# Designing a minibinder for RimM

The target is RimM, a 16S rRNA processing protein from a Bacteroidales bacterium.

Target sequence: MKVLKSWGASGEVVLSRPDEDPEDWKNQEPAFIEFDGLPVPFFFESVQEKGNRCIVKFEDIDTLAEAEELVGREVTFQNEEEESEDTLVGLQVRDSRTRRLVGEIVDFSDYGGNIVLTVETADGQEILLPFHEELVVNVHDEIITLDIPAGLN

The site centres on a hydrophobic patch of strand residues, including Phe32, Phe35, Leu38 and Pro39 through Phe42. Beside it lie the acidic Glu59, Asp60, Asp62, Glu66 and Glu69.

The binder is a helical protein of 78 residues.

Starting sequence: SIRRVLRKLIDVIRGMPELTGKILLNWLKYFLRENPDELTLEFIDEFSREFLAPAENPEQYRVIEEAFNRIRRMVKRQ

Predicted complex (target, then binder):
Amino acid sequence: MKVLKSWGASGEVVLSRPDEDPEDWKNQEPAFIEFDGLPVPFFFESVQEKGNRCIVKFEDIDTLAEAEELVGREVTFQNEEEESEDTLVGLQVRDSRTRRLVGEIVDFSDYGGNIVLTVETADGQEILLPFHEELVVNVHDEIITLDIPAGLN
Amino acid sequence: SIRRVLRKLIDVIRGMPELTGKILLNWLKYFLRENPDELTLEFIDEFSREFLAPAENPEQYRVIEEAFNRIRRMVKRQ
Repeated sequence: MKVLKSWGASGEVVLSRPDEDPEDWKNQEPAFIEFDGLPVPFFFESVQEKGNRCIVKFEDIDTLAEAEELVGREVTFQNEEEESEDTLVGLQVRDSRTRRLVGEIVDFSDYGGNIVLTVETADGQEILLPFHEELVVNVHDEIITLDIPAGLN
Repeated sequence: SIRRVLRKLIDVIRGMPELTGKILLNWLKYFLRENPDELTLEFIDEFSREFLAPAENPEQYRVIEEAFNRIRRMVKRQ
């Protein structure tokens, strides 16, 4: 989702609609807007759906100049970040038994409490690893060391 | 962690004079919602000096100070 343009003079903006619209924008708050790669939270005052677009008023964004600073920025919802589980995505995985780096965690999925990590190897392949807290040996310097059962990597 | 994010915000707000106070305020509001026990008046007093030190002019100083004052009031109401 992206801020497309300002709307009016009182701080409203036009957002592109996401492929999967949240049913309740208030429950998806805050929205995160990226500034130089840093997500910054914003809270909704109002949301008005108009066709394939939304007109949004954020709390504390009250002028045209402030709204114009948002234009062109990426917008994500908090639930999207929670599904990524911020502490895991971006970590390197080390196999505790071989002591080799397996790859970087790029995603995870929860299948009824069964968490599966998507790990991208150095040669660009994706492998799926089951995750449970008992498998964690340590986490240090952006490396998570896992006790990986033999034959899964 | 809250400290790591706030330190990164210092660099971002230098480039965003129109939104300087609003970016800071909204991160502080989020931290208060998620970690109310961690965002104490003592923490706010200590950390506000880091944001005020890079302020380049009186208007930027005032905007940053106002954001911290608003969050102090929200903390006191808890």

All structures and binding outcomes here are computed predictions, not measurements. Each design is compared with the baseline, the best binder so far. Mutations always refer to the binder.

## Design 1

Q: Arg4, in helix 1, has no steady target contact. What's the verdict on Arg4Tyr?

A: Neutral. Predicted binding is unchanged. Tyrosine finds no lasting partner either, although binder Tyr30 gains a hydrogen bond to target Gln78.

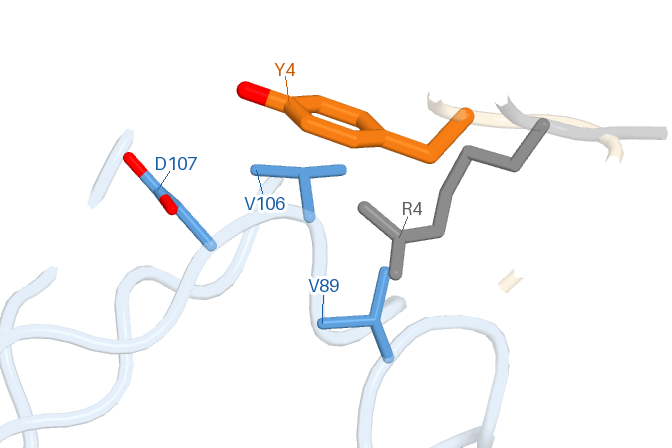
Arg4Tyr with target Val89, Val106 and Asp107, showing the old side chain in gray, the new in orange and the target in blue. The close-ups each come from a single predicted structure, whose polar contacts are dashed; the text counts only contacts that most of the models share.

## Design 2

Q: Tyr30, in helix 2, rests against target Pro30, Phe32 and Pro41. What does Tyr30Trp do to affinity?

A: Lowers it, in the model. The larger ring also reaches target Phe43 and Tyr111, but binder Trp27 loses its hold on target Pro39, and binder Met16 leaves target Arg73. Those losses may outweigh the gains.

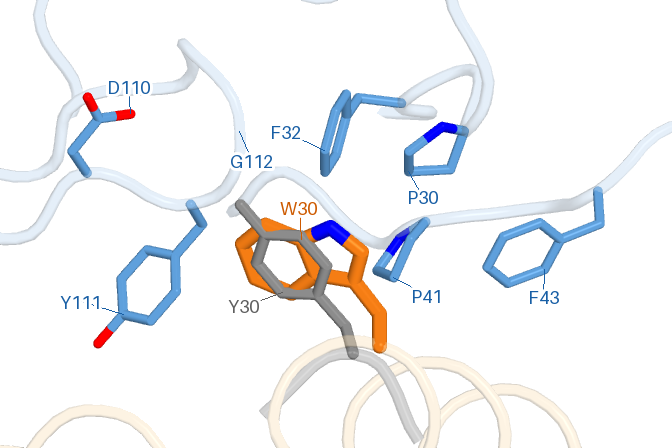
Tyr30Trp with target Pro30, Phe32, Pro41, Phe43 and Tyr111.

## Design 3

Q: Arg4 is free, and Glu18, in helix 2, touches target Glu69. Give a verdict on Arg4Tyr/Glu18Ile: tighter, looser or the same?

A: The same, by prediction. Tyr4 stays free, while Ile18 spreads across target Ala65, Glu66 and Glu69. Binder Val12 and Met16 lose contact with target Phe35 and Arg73, respectively, perhaps cancelling any benefit.

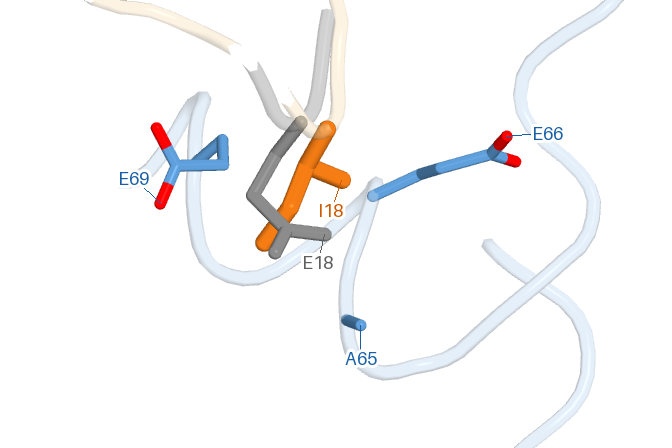
Glu18Ile with target Ala65, Glu66 and Glu69.

## Design 4

Q: Arg70, in helix 4, forms a salt bridge with target Asp60. What's the verdict on Arg70Leu?

A: Unfavourable, with far weaker predicted binding. Leucine has no charge and makes no steady contact. The lost bridge to the acidic edge of the site is the likely cause.

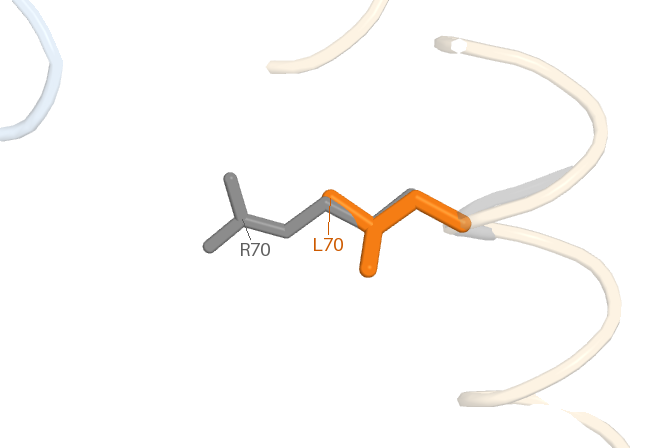
Arg70Leu, with no target residue near enough to draw.

## Design 5

Q: Glu18 touches target Glu69. Trp27, in helix 2, covers target Pro39, Val40 and Pro41 and hydrogen-bonds to the Pro39 backbone. What does Glu18Ile/Trp27Gln do to affinity?

A: Raises it, by prediction, and both mutations enter the baseline. Ile18 lies against target Ala65, Glu66 and Glu69, removing a negative charge from an acidic neighbourhood. Gln27 touches only Pro41, while binder Met16 and Tyr30 gain target Glu69 and Phe43, respectively. Ile18 brought no net gain in design 3, so the smaller residue at 27 may help the helix settle, but neither mutation is tested alone.

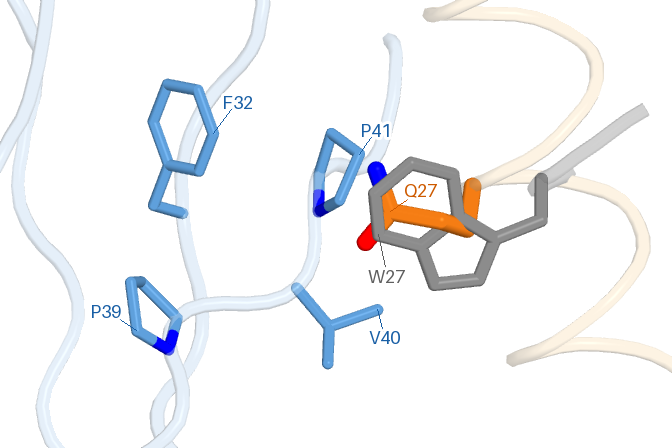
Trp27Gln with target Phe32, Pro39, Val40 and Pro41.

## Design 6

Q: Lys22, in helix 2, lies against target Asp60, hydrogen-bonds to its backbone and forms salt bridges with Asp62 and Glu66. Is binding with Lys22Arg tighter, looser or the same?

A: Looser, in the model. Arginine keeps the Asp60 and Glu66 contacts but misses Asp62. Binder Asn26 trades target Phe42 and Asp60 for the Pro41 backbone, and binder Arg70 loses its salt bridge. The bulkier charged group probably disturbs this closely fitted network.

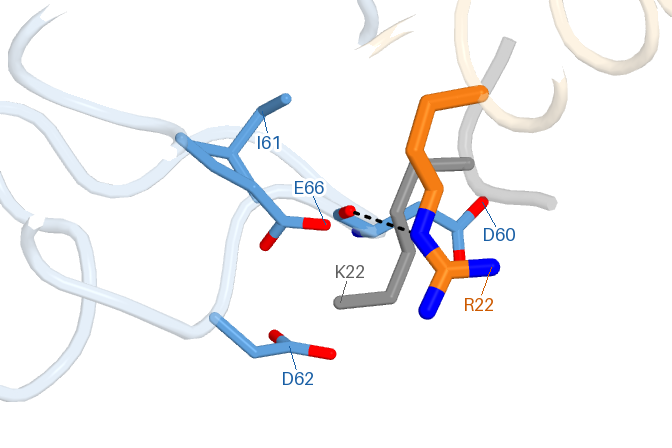
Lys22Arg with target Asp60, Ile61, Asp62 and Glu66.

## Design 7

Q: Met16, in the loop before helix 2, touches target Phe35 and Glu69. What's the verdict on Met16His?

A: Favourable: predicted binding improves, and His16 joins the baseline. Histidine keeps Phe35, lies against Asp36 and hydrogen-bonds to both Asp36 and Arg73, though binder Leu9 leaves target Leu38. A ring that can donate and accept hydrogen bonds seems to suit this polar border of the patch.

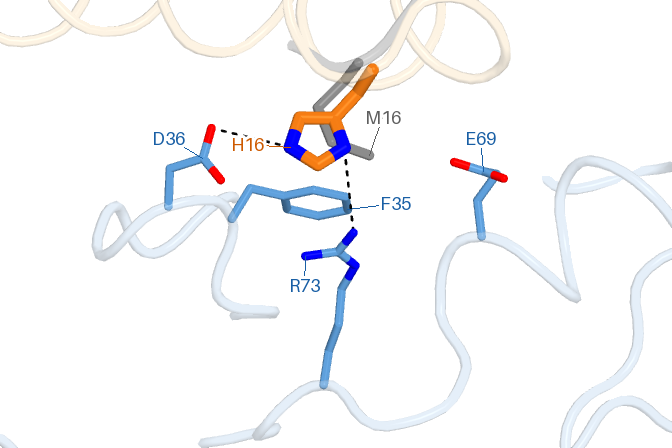
Met16His with target Phe35, Asp36, Glu69 and Arg73.

## Design 8

Q: In helix 1, Arg4 is free and Lys8 leans on target Leu38. What does Arg4Tyr/Lys8Arg do to affinity?

A: Nothing meaningful; predicted affinity holds steady. Tyr4 has no steady partner, and Arg8 keeps the Leu38 contact, presumably through a hydrocarbon stem like lysine's.

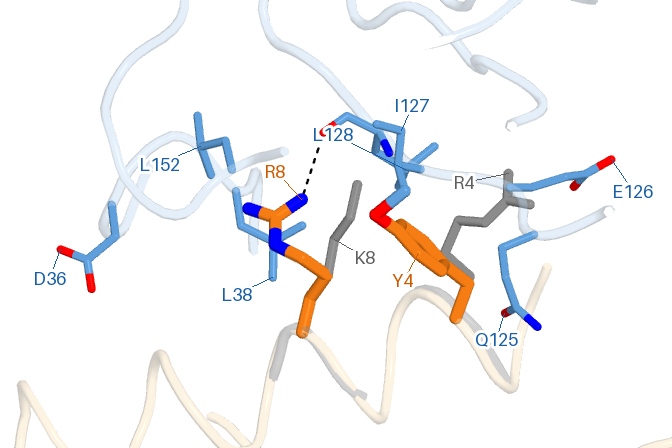
Arg4Tyr/Lys8Arg with target residues including Asp36 and Leu38.

## Design 9

Q: Ile23, in helix 2, sits on target Phe35 and Val40, and Tyr30 on target Pro30, Phe32, Pro41 and Phe43. Give a verdict on Ile23Leu/Tyr30Trp: tighter, looser or the same?

A: The same, as modelled. Leu23 adds target Phe42, while Trp30 gives up Phe43. Binder Leu9 regains target Leu38, but binder His16 loses target Arg73, and binder Asn26 loses target Phe42 and Asp60. Tryptophan is tolerated in this setting, still with no evident advantage.

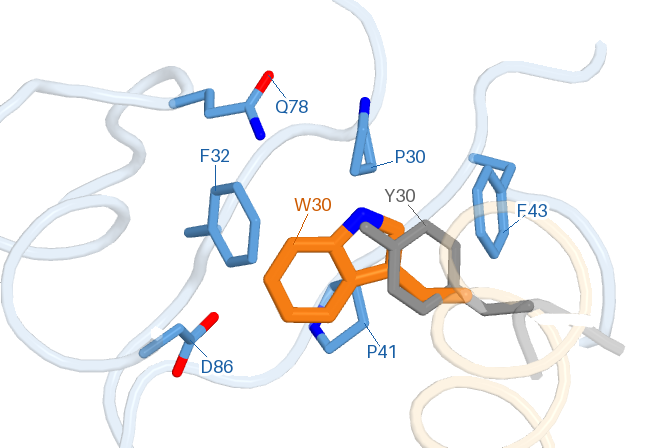
Tyr30Trp with target Pro30, Phe32, Pro41 and Phe43.

## Design 10

Q: Ile23 contacts target Phe35 and Val40. What's the verdict on Ile23Leu alone?

A: Neutral, with predicted binding unchanged. Leucine again adds Phe42, and the same changes recur at binder Leu9, His16 and Asn26, so they do not require Trp30. Extra hydrophobic contact appears to be paid for in hydrogen bonds.

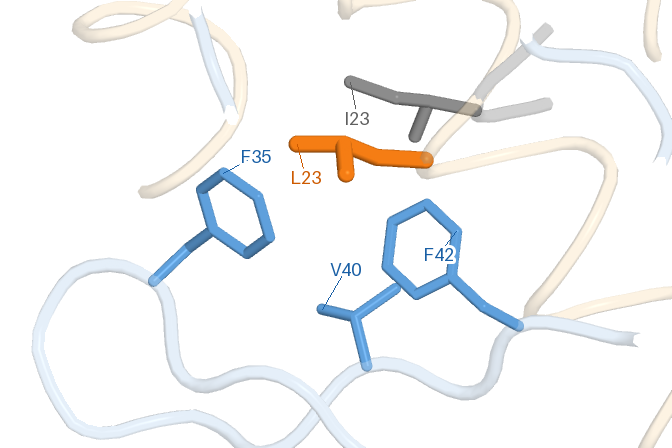
Ile23Leu with target Phe35, Val40 and Phe42.

## Design 11

Q: Arg4 is free, and Leu19, in helix 2, meets target Phe35, Glu66 and Glu69. What does Arg4Leu/Leu19Met do to affinity?

A: Little; computed affinity stays level. Leu4 makes no steady contact. Met19 keeps leucine's partners and extends to target Phe42 and Ile61, and binder Lys22 also reaches Ile61. The cost of ordering a flexible methionine may offset its reach.

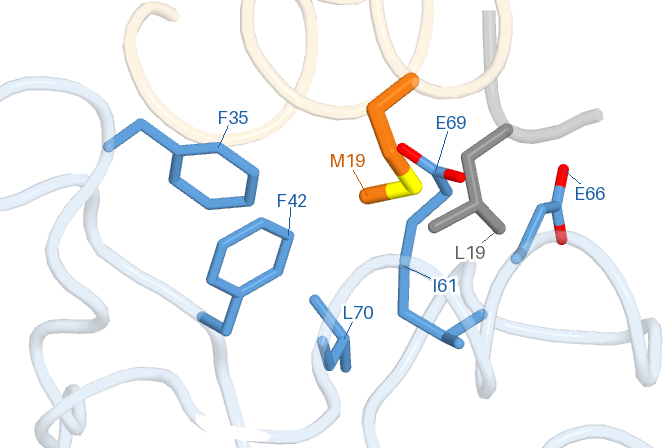
Leu19Met with target Phe35, Phe42, Ile61, Glu66 and Glu69.

## Design 12

Q: Arg4 still lacks a steady partner. Does Arg4Tyr on the present baseline make binding tighter, looser or the same?

A: The same, by prediction. Tyrosine again stays unengaged, suggesting that this position lies outside the interface.

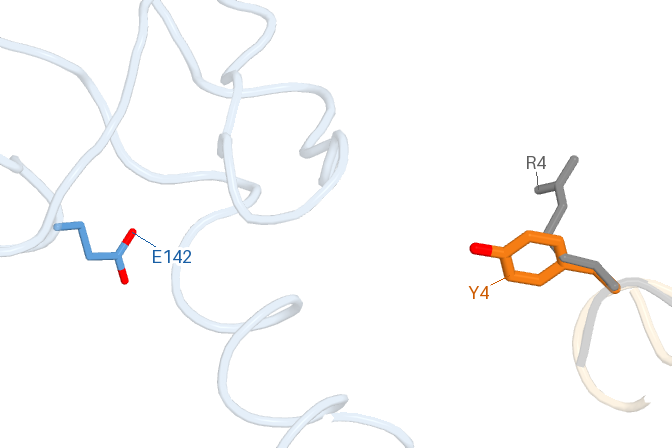
Arg4Tyr with target Glu142.

## Design 13

Q: In helix 2, Asn26 touches target Phe42 and hydrogen-bonds to Asp60, while Arg33 hydrogen-bonds to the target Glu29 backbone. What's the verdict on Asn26Arg/Arg33Tyr?

A: Unfavourable, with far weaker predicted binding. The model cannot place this binder reliably, so its contacts are unknown. Arginine may crowd the space asparagine fills, or tyrosine may forfeit the backbone bond; the two effects cannot be separated.

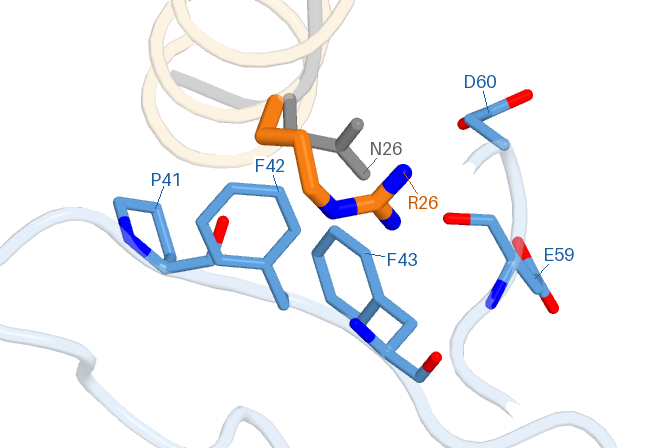
Asn26Arg overlaid on the baseline's pose, with target Pro41, Phe42, Phe43, Glu59 and Asp60.

## Design 14

Q: Lys8 lies against target Leu38. What does Lys8Arg alone do to affinity?

A: Nothing meaningful is predicted. Arginine preserves the contact and the charge, so either long basic side chain seems to serve.

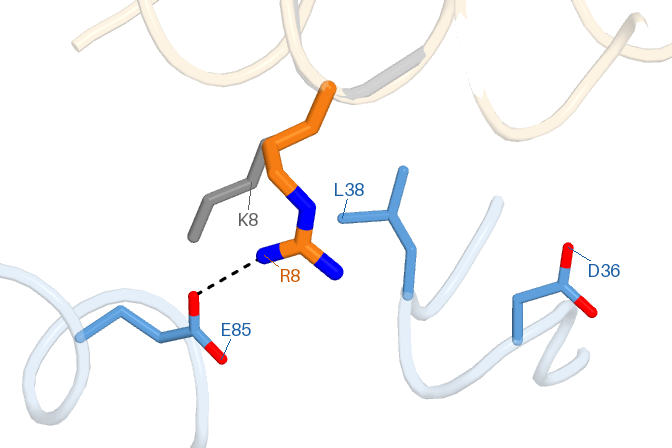
Lys8Arg with target Asp36, Leu38 and Glu85.

## Design 15

Q: Ser1, at the binder's amino terminus, has no steady target contact. Give a verdict on Ser1Val: tighter, looser or the same?

A: Far looser, in the model. Valine has no steady partner either, so the contacts do not explain the drop. Serine often caps the start of a helix, which valine does poorly, but that explanation is conjecture.

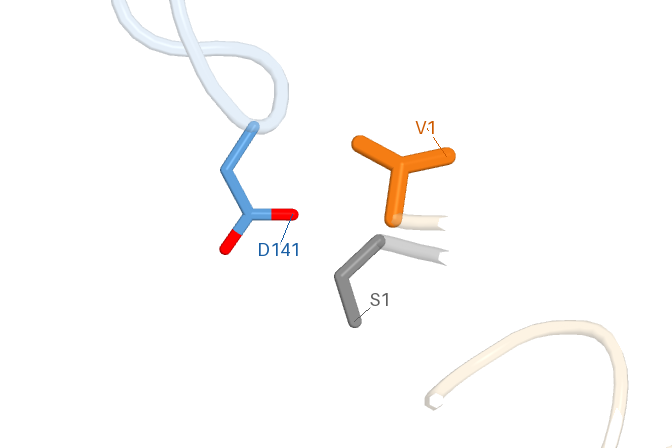
Ser1Val with target Asp141.

## Design 16

Q: Gln27 rests on target Pro41. What's the verdict on Gln27Ala?

A: Unfavourable, with weaker predicted binding. Alanine only grazes Pro41, and binder Leu9's renewed contact with target Leu38 does not compensate. Together with design 5, this suggests that a mid-sized side chain fits here.

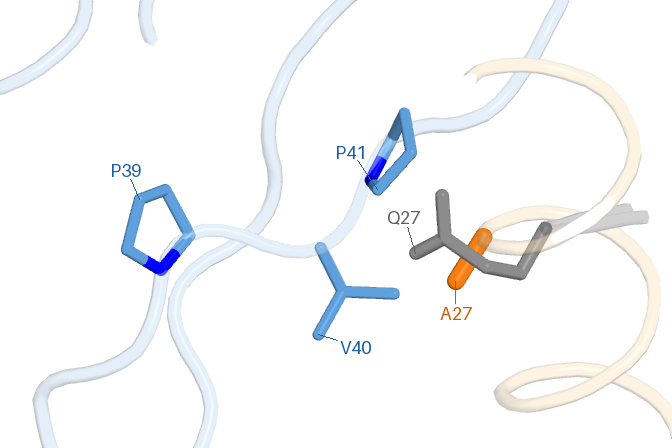
Gln27Ala with target Pro39, Val40 and Pro41.

## What the target wants

The best binder is design 7, carrying Met16His/Glu18Ile/Trp27Gln. It has a confidently modelled interface and is predicted to bind far better than the start.

Final sequence: SIRRVLRKLIDVIRGHPILTGKILLNQLKYFLRENPDELTLEFIDEFSREFLAPAENPEQYRVIEEAFNRIRRMVKRQ

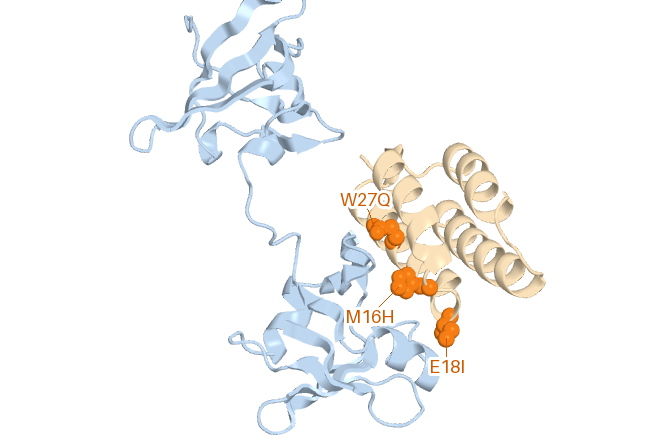
The final complex, with the target pale blue, the binder pale orange and the mutated side chains as orange spheres.

The predictions favour a hydrophobic centre: binder Val12, Leu19 and Ile23 around target Phe35, with Tyr30 over target Pro30, Phe32, Pro41 and Phe43. Similar hydrophobic residues at 19 and 23 are tolerated without gain. At the borders, they favour binder His16 bonding to target Asp36 and Arg73, and the pairing of Ile18 against the target's helix with Gln27 on target Pro41.

Along the acidic edge, the favoured binder has positive charges at Lys22, Lys29 and Arg70, with the compact Asn26 bonding to target Asp60 and Arg33 to the target Glu29 backbone. Lys29 is never varied, so its role rests on contacts alone. Position 4 accepts every residue tried, and position 8 takes lysine or arginine.

The predictions argue against removing the charge at 70, swapping Lys22 for arginine, shrinking Gln27 to alanine, combining Asn26Arg with Arg33Tyr, or replacing Ser1 with valine. Tryptophan at 30 is at best neutral.